# Substitutions in a minibinder against a nucleotidyltransferase domain

## The starting design

The starting design was a 77-residue minibinder that laid two helices against a polymerase beta nucleotidyltransferase domain-containing protein from the Bacteroidota/Chlorobiota group.

Target sequence: MEFGLSNETIQSIRAVFSQYKHIGKVWLFGSRAKGNFHSGSDIDLAIKSEQITASELLQIQVDLEELELLYKIDLVLYHTIKEPALREHIDRVGILFYPL

Starting binder sequence: HRLSDEERAEEIAEIRREMRDLVEHYRSTFDRAVDLFLENERGNEASRAEFLAALDRYRRHFERRYERFRRELAALQ

Predicted structure:
């Protein structure tokens, strides 16, 4: 079990990302990356690729939601983040989540 | 097993919180996707057609999830 998540949960999320050729690297951030999460904490994921289209973003969101996991998945595109503090947080604590 | 009146009220409140969170998440994702399209892809007719289809699929997915919550509420009221 990593990040407070079962291997099954982790693998199901990674399987979604594997369907998108241009997704590049996806980084876990937030409480699960810092290790100060609780059992119901969100799964915070940042896509670093600048080649994900608007259509693909929506497709990924639907695919993740169709997994019907017990967790809310917050998915962000790193290059669209306007808040410097959020970018700095991801840079500092981010853990490579995909590909692995 | 029968829920007490207090337990039922708490469950209704929780479902309503989940529905509000769902609406906020949908709106946020929608806005980000529209912004991304307009900034990078709006002059491309094929990209526009693909994006509108993806947006429709996302909207239908949201509607299905929202309606599931509405049915849960109806069962408790």
């Amino acid at each position: 079990m990593e990040f407070g998540l079962s291997n099954e949960t982790i693998q199901s999320i990674r399987a979604v990302f594997s369907q998108y050729k241009h997704i590049g690297k996806v980084w876990l951030f937030g409480s699960r990356a810092k290790g100060n999460f609780h059992s119901g904490s969100d799964i915070d994921l940042a896509i670093k690729s600048e080649q994900i289209t608007a259509s693909e973003l929506l497709q990924i969101q639907v695919d993740l939601e169709e997994l019907e996991l017990l967790y809310k998945i917050d998915l962000v595109l790193y290059h669209t983040i306007k808040e410097p503090a959020l970018r700095e947080h991801i840079d500092r604590v981010g853990i490579l989540f995909y590909p692995l | 097993h029968r829920l007490s009146d207090e337990e039922r009220a708490e469950e209704i409140a929780e479902i309503r919180r989940e529905m509000r969170d769902l609406v906020e998440h949908y709106r946020s994702t929608f806005d980000r996707a529209v912004d991304l399209f307009l900034e990078n892809e709006r002059g491309n007719e094929a990209s526009r057609a693909e994006f509108l289809a993806a947006l429709d699929r996302y909207r239908r997915h949201f509607e299905r999830r929202y309606e599931r919550f509405r049915r849960e509420l109806a069962a408790l009221q």

The binder's first helix reached the target strand from Ile73 to Leu77, and its second followed the target helix from Ala54 to Glu66. Between them, the binder's Ala33, Phe51, Ala54, Leu55 and Tyr58 surrounded target Leu58. All structures and effects described here came from structure prediction, and none was measured.

## Trial 1: aspartate in place of Thr29, valine in place of Leu36, asparagine in place of Glu41

In the binder, Thr29 lay against target Gln61, and Leu36 against target Ala54 and Leu77. Glu41 touched target Thr53 and hydrogen-bonded to the backbone of target Ala54. With these substitutions, predicted binding became much looser. Val36 kept the leucine's partners, but Asn41 lost hold of the target and Asp29 brought a negative charge near target Glu65. Either the lost bond or repulsion could have been responsible.

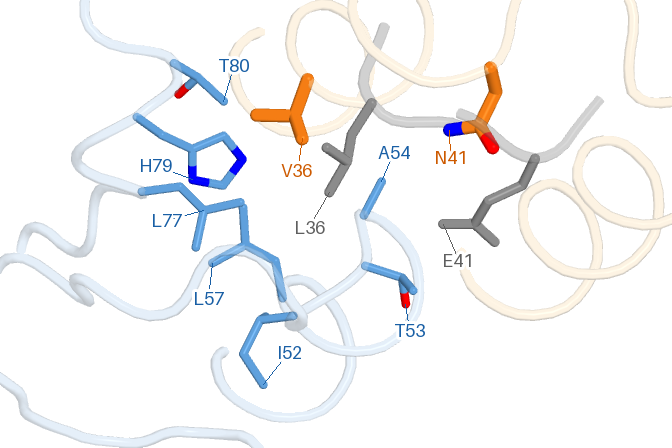
Valine in place of Leu36 and asparagine in place of Glu41 near target Thr53, Ala54 and Leu77, with old side chains gray, new ones orange and target residues blue. Only one of the repeated predictions is pictured each time, with dashes for its possible hydrogen bonds; the description keeps to bonds found in a majority of the models.

## Trial 2: asparagine in place of Asp21, methionine in place of His25, serine in place of Asp35

The binder's Asp21 formed a salt bridge with target Lys72, His25 hydrogen-bonded to target Gln61 and Glu65, and Asp35 had no lasting contact. The variant outperformed the starting design in prediction and became the best design so far. Asn21 still touched target Lys72, while Met25 lay across target Glu65, Lys72 and Ile73. The binder's Glu24 took over the bridge to Lys72, and its Arg32 gained one to target Asp74, although its Arg57 lost its contacts. Methionine may have suited the nonpolar stems of the charged target residues, but no substitution was tested alone.

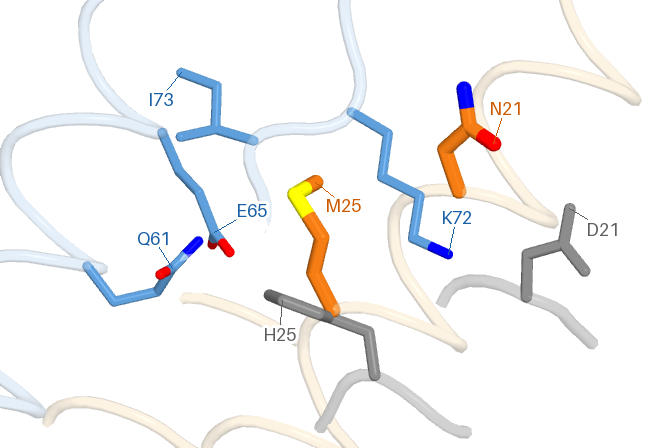
Methionine in place of His25 and asparagine in place of Asp21, with target Glu65, Lys72 and Ile73.

## Trial 3: glutamine in place of Phe51

The binder's Phe51 rested on target Ala54 and Leu58, and made a backbone hydrogen bond with target Ser55. The predicted interaction suffered. Gln51 kept none of these contacts, suggesting that a polar amide was a poor substitute for the ring on this hydrophobic patch.

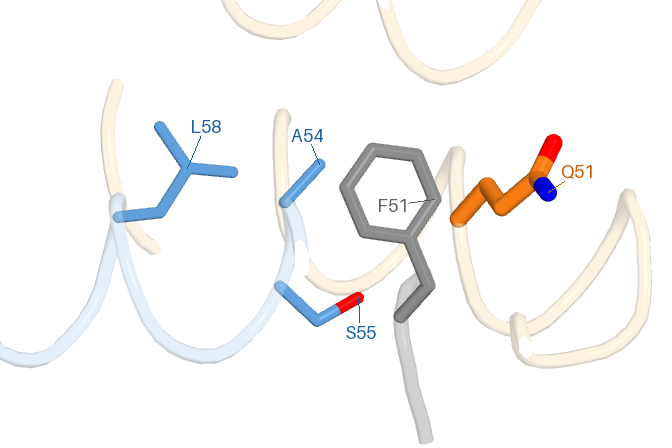
Glutamine in place of Phe51, with target Ala54, Ser55 and Leu58.

## Trial 4: glycine in place of Glu14, isoleucine in place of Glu41, asparagine in place of His61

The binder's Glu14 lay outside the interface, and Glu41 held target Thr53 and Ala54. His61 touched target Val62, Glu65 and Glu66, hydrogen-bonding to Glu65. The set was predicted to disfavor complex formation strongly. Ile41 made no stable contact, and Asn61 kept the hydrogen bond but no longer reached Glu66. Glycine may also have weakened the first helix.

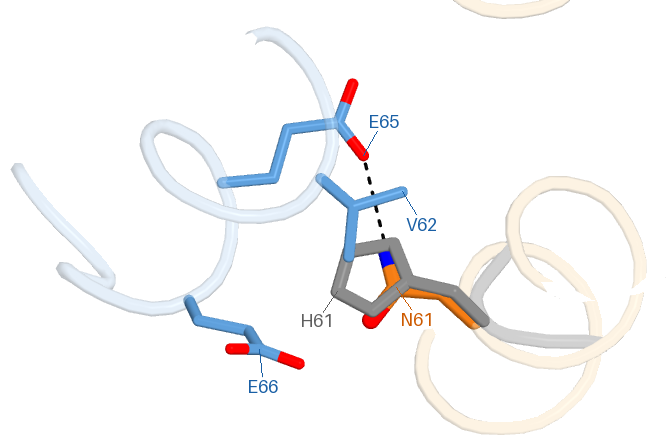
Asparagine in place of His61, with target Val62, Glu65 and Glu66.

## Trial 5: asparagine in place of Thr29, methionine in place of Leu36, lysine in place of Arg68

The binder's Thr29 met target Gln61, Leu36 met target Thr53, Ala54 and Leu77, and Arg68 paired with target Glu68. The resulting binder was predicted to hold the target more loosely. Asn29 and Met36 kept the same partners, while Lys68 only grazed Glu68 and the binder's Asn21 left target Lys72. These modest shifts did not single out a cause.

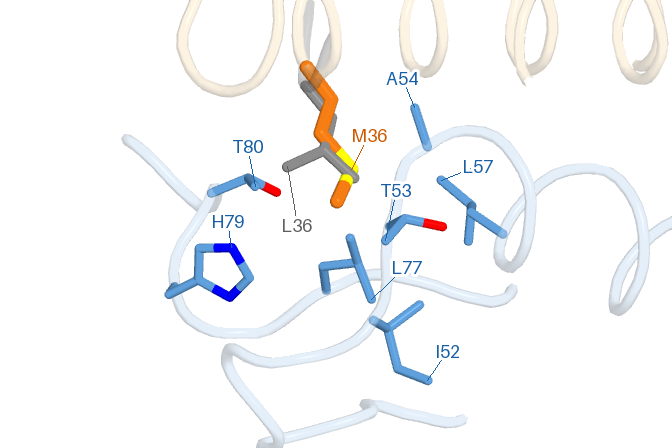
Methionine in place of Leu36, with target Thr53, Ala54 and Leu77.

## Trial 6: tyrosine in place of Arg32, tyrosine in place of Phe37, asparagine in place of Glu50

The binder's Arg32 engaged target Asp74, Val76 and the Leu75 backbone. Phe37 brushed target Ala54, and Glu50 touched target Ser55. The variant roughly matched the best design so far in prediction and was not kept. Tyr32 lay against target Leu57 and Val76 and hydrogen-bonded to target Thr80 and the Leu77 backbone, perhaps offsetting the lost salt bridge. Tyr37 stayed peripheral, and Asn50 made a backbone hydrogen bond with Ser55.

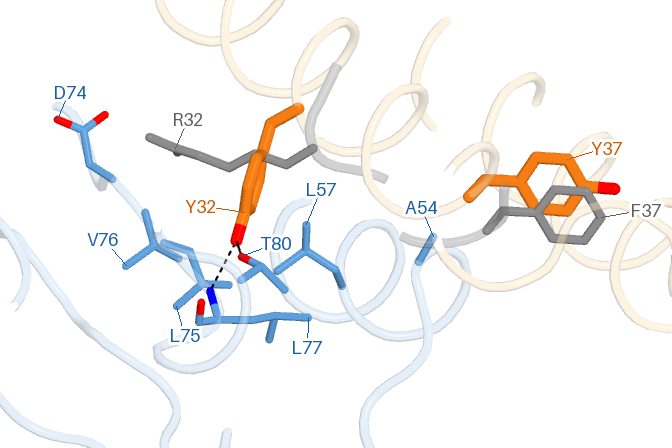
Tyrosine in place of both Arg32 and Phe37, with target Leu57, Asp74, Val76 and Thr80.

## Trial 7: isoleucine in place of Ala54

The binder's Ala54 sat against target Ser55 and Leu58. The modelled interaction was weakened. Ile54 additionally reached target Gln59, but the first helix lost contacts with target Lys72 and the Leu75 backbone. The branched side chain probably shifted the binder on the target.

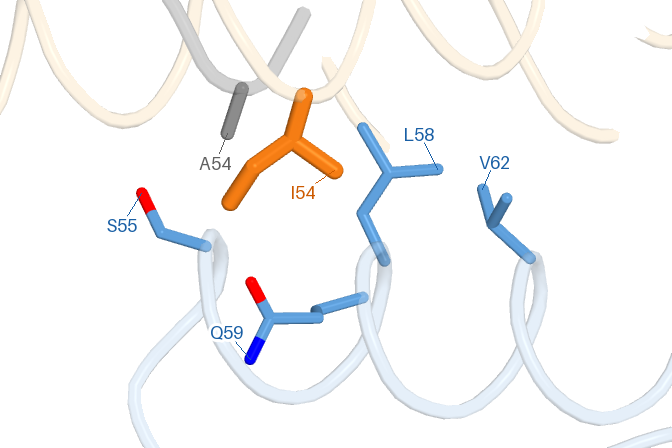
Isoleucine in place of binder Ala54, with target Ser55, Leu58 and Gln59.

## Trial 8: asparagine in place of His61

The binder's His61, which spanned target Val62, Glu65 and Glu66, was now changed alone. The substitution was predicted to disfavor complex formation. Asn61 kept Val62 and the bond to Glu65 but covered less of the target helix, and renewed salt bridges from the binder's Arg57 apparently did not compensate. The loss was smaller than in trial 4, implicating the other substitutions there as well.

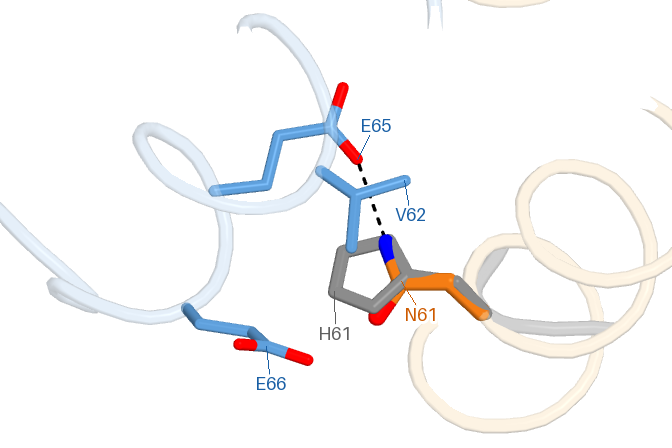
Asparagine in place of His61 alone, with target Val62, Glu65 and Glu66.

## Trial 9: phenylalanine in place of Glu39

The binder's Glu39 formed a salt bridge with target Lys82. With phenylalanine there, the binder was expected to bind about as before, and the change was not kept. Phe39 found no partner, so this bridge probably contributed little.

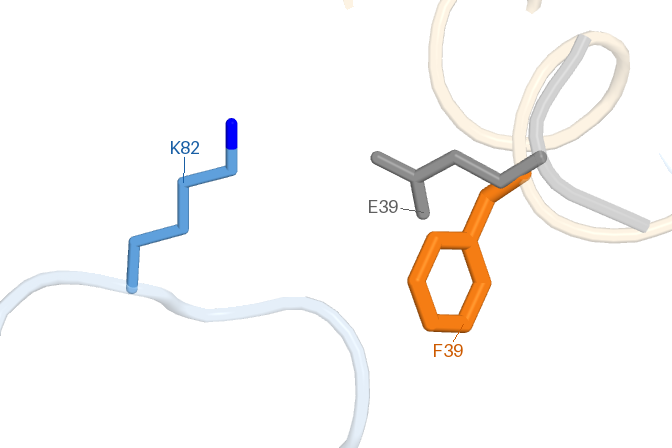
Phenylalanine in place of Glu39, with target Lys82.

## Trial 10: aspartate in place of Glu18, isoleucine in place of Leu22, alanine in place of Arg68

The binder's Glu18 and Leu22 only skimmed target Leu70 and Glu65, respectively, while Arg68 paired with target Glu68. The variant stood about level with the best design so far in prediction and was set aside. None of the new residues held the target, suggesting that this bridge was also dispensable.

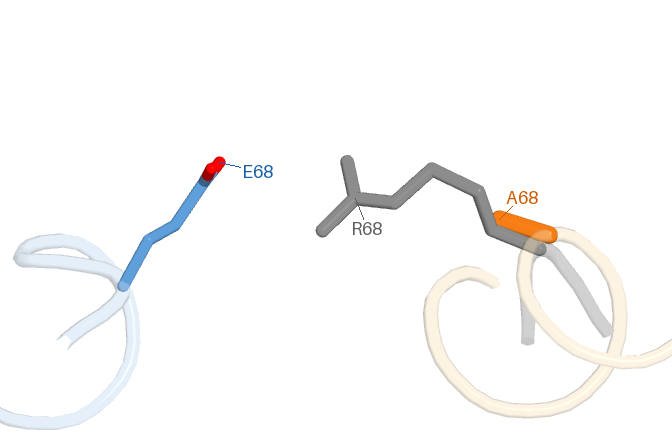
Alanine in place of Arg68, with target Glu68.

## Trial 11: isoleucine in place of Thr29, lysine in place of Glu39, alanine in place of Glu41

The binder's Thr29 touched target Gln61, Glu39 paired with target Lys82, and Glu41 held target Thr53 and Ala54. The computed interaction suffered greatly. Ile29 still met Gln61, but Lys39 and Ala41 made no lasting contacts, and the binder's Asn21 and Glu24 released target Lys72. Since the Glu39 bridge had seemed expendable, losing Glu41 was a plausible cause, though the other changes could have contributed.

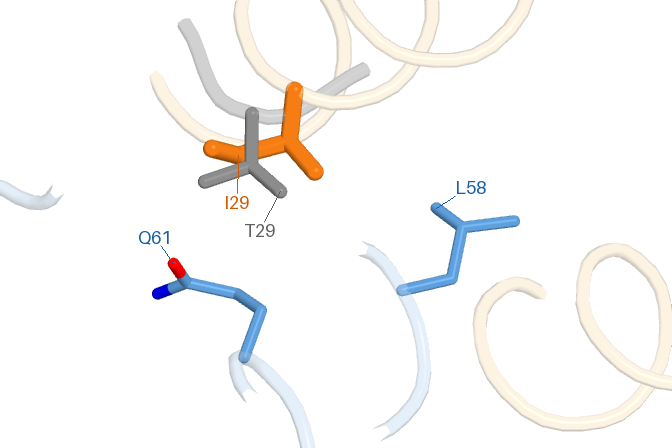
Isoleucine in place of Thr29, with target Leu58 and Gln61.

## Trial 12: arginine in place of Glu24, arginine in place of Glu50, leucine in place of Phe51

The binder's Glu24 paired with target Lys72, Glu50 touched target Ser55, and Phe51 covered target Ala54 and Leu58. Together the substitutions were predicted to hinder complex formation. Arg24 could not pair with the lysine, Arg50 scarcely reached Ser55, and Leu51 retained only Ala54. Both charge reversal and reduced hydrophobic cover may have mattered.

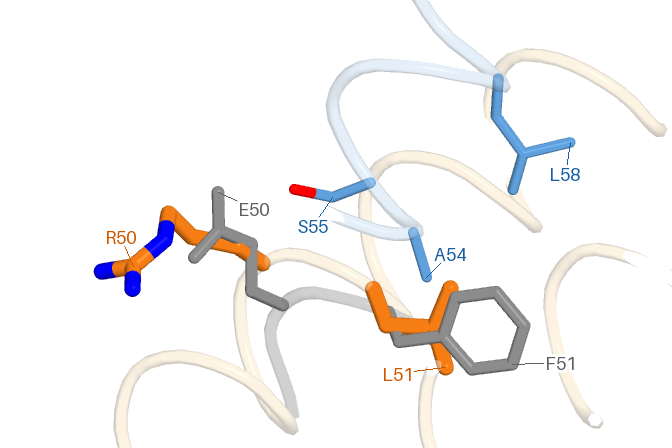
Leucine in place of Phe51 and arginine in place of Glu50, with target Ala54, Ser55 and Leu58.

## Trial 13: tyrosine in place of Glu24, tryptophan in place of Phe51, lysine in place of Arg65

Besides the binder's Glu24 at target Lys72 and Phe51 at target Ala54 and Leu58, this trial altered Arg65, which hydrogen-bonded to the backbone of target Glu65. Predicted binding loosened. Trp51 preserved the phenylalanine's contacts and Lys65 formed a salt bridge with Glu65. However, Tyr24 left Lys72 and the binder's Arg32 lost its bridge to target Asp74, which may explain the decline.

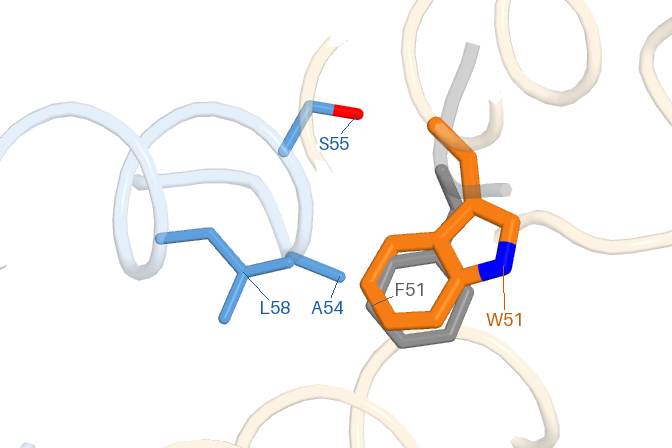
Tryptophan in place of Phe51, with target Ala54, Ser55 and Leu58.

## Trial 14: tyrosine in place of Asn21, methionine in place of Arg32, tryptophan in place of Ala33

The binder's Asn21 touched target Lys72, Arg32 gripped the target strand, and Ala33 abutted target Leu58. The variant fell far short of the best design so far in prediction. The binder adopted a different pose, with Tyr21 against target Ala85, Leu86 and His89, and both Met32 and Trp33 against target Ala54 and Leu57. Tryptophan may have been too bulky for the alanine's original site.

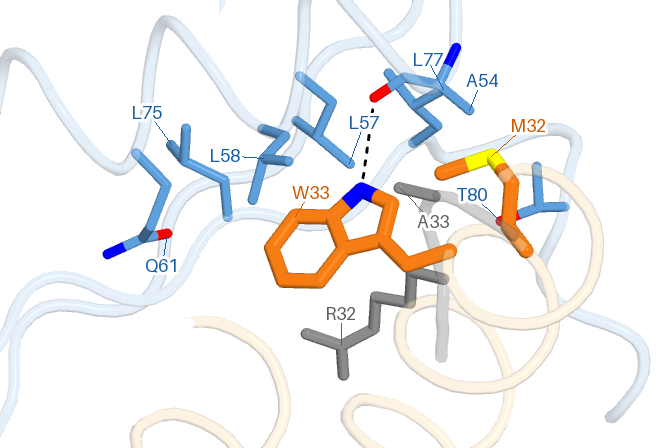
Methionine in place of Arg32 and tryptophan in place of Ala33, with target Ala54, Leu57 and Leu58.

## Trial 15: aspartate in place of Glu24

The binder's Glu24 formed a salt bridge with target Lys72. The predicted interaction benefited, and this variant became the best design so far. Asp24 kept the bridge and also nestled against the lysine, so the shorter acid probably allowed a closer fit.

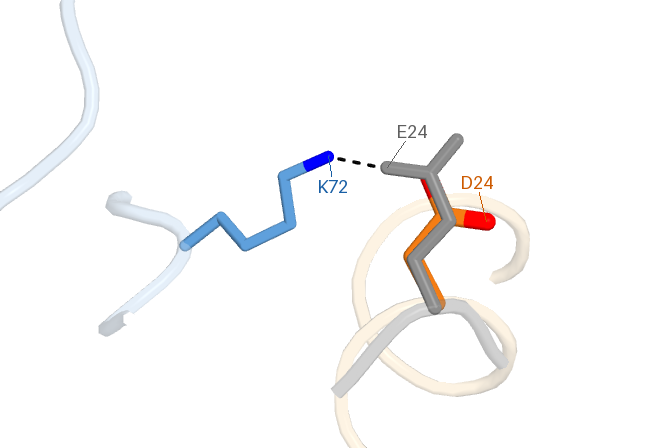
Aspartate in place of Glu24, with target Lys72.

## Trial 16: alanine in place of His61

The binder's His61 lay against target Val62 and Glu65 and hydrogen-bonded to the latter. The substitution was predicted to make complex formation less favorable. Ala61 touched only Val62, and the binder's Met25 also lost Glu65. As with asparagine, a smaller side chain appeared to cover this helix less well.

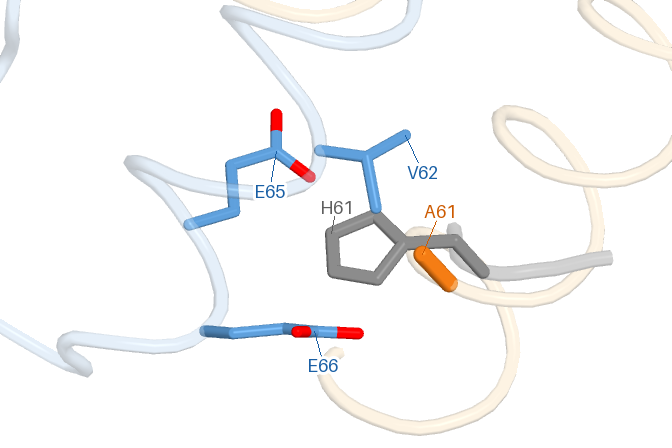
Alanine in place of His61, with target Val62, Glu65 and Glu66.

## The final design and the target's preferences

The best design overall came from trial 15 and carried Asn21, Asp24, Met25 and Ser35. It was predicted to bind far better than the starting design, with a confidently modelled interface.

Final binder sequence: HRLSDEERAEEIAEIRREMRNLVDMYRSTFDRAVSLFLENERGNEASRAEFLAALDRYRRHFERRYERFRRELAALQ

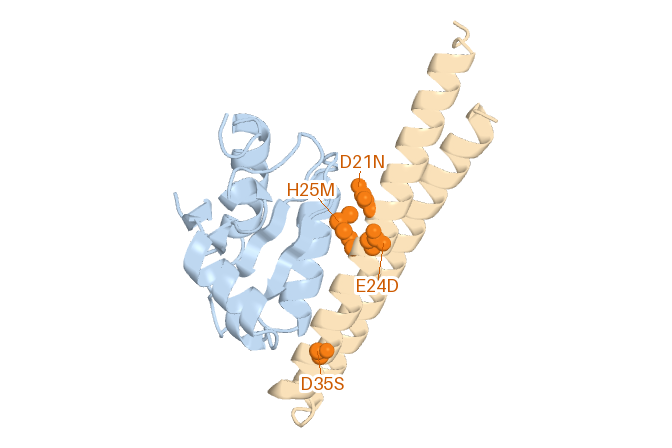
The final complex, with the target pale blue, the binder pale orange and side chains that differ from the start as orange spheres.

The predictions favored hydrophobic cover of target Ala54 and Leu58, with phenylalanine at binder position 51 and small residues at 54 and probably 33. They also favored His61 against target Val62 and Glu65, and aspartate at 24 facing target Lys72. Met25 beside that lysine was supported only as part of a set. Every variant lacking the binder's Glu41 fared much worse, which argued for keeping its bond to the target backbone, although it was never changed alone. The same caution applied to retaining Thr29 and Leu36.

Binder position 32 appeared to accept arginine or tyrosine along the target strand, and the salt bridges from positions 39 and 68 seemed optional. The predictions discouraged added bulk beside target Leu58, glutamine at binder position 51 and smaller residues at 61. Less directly, they argued against losing the acid at 24 or placing one at 29, near target Glu65.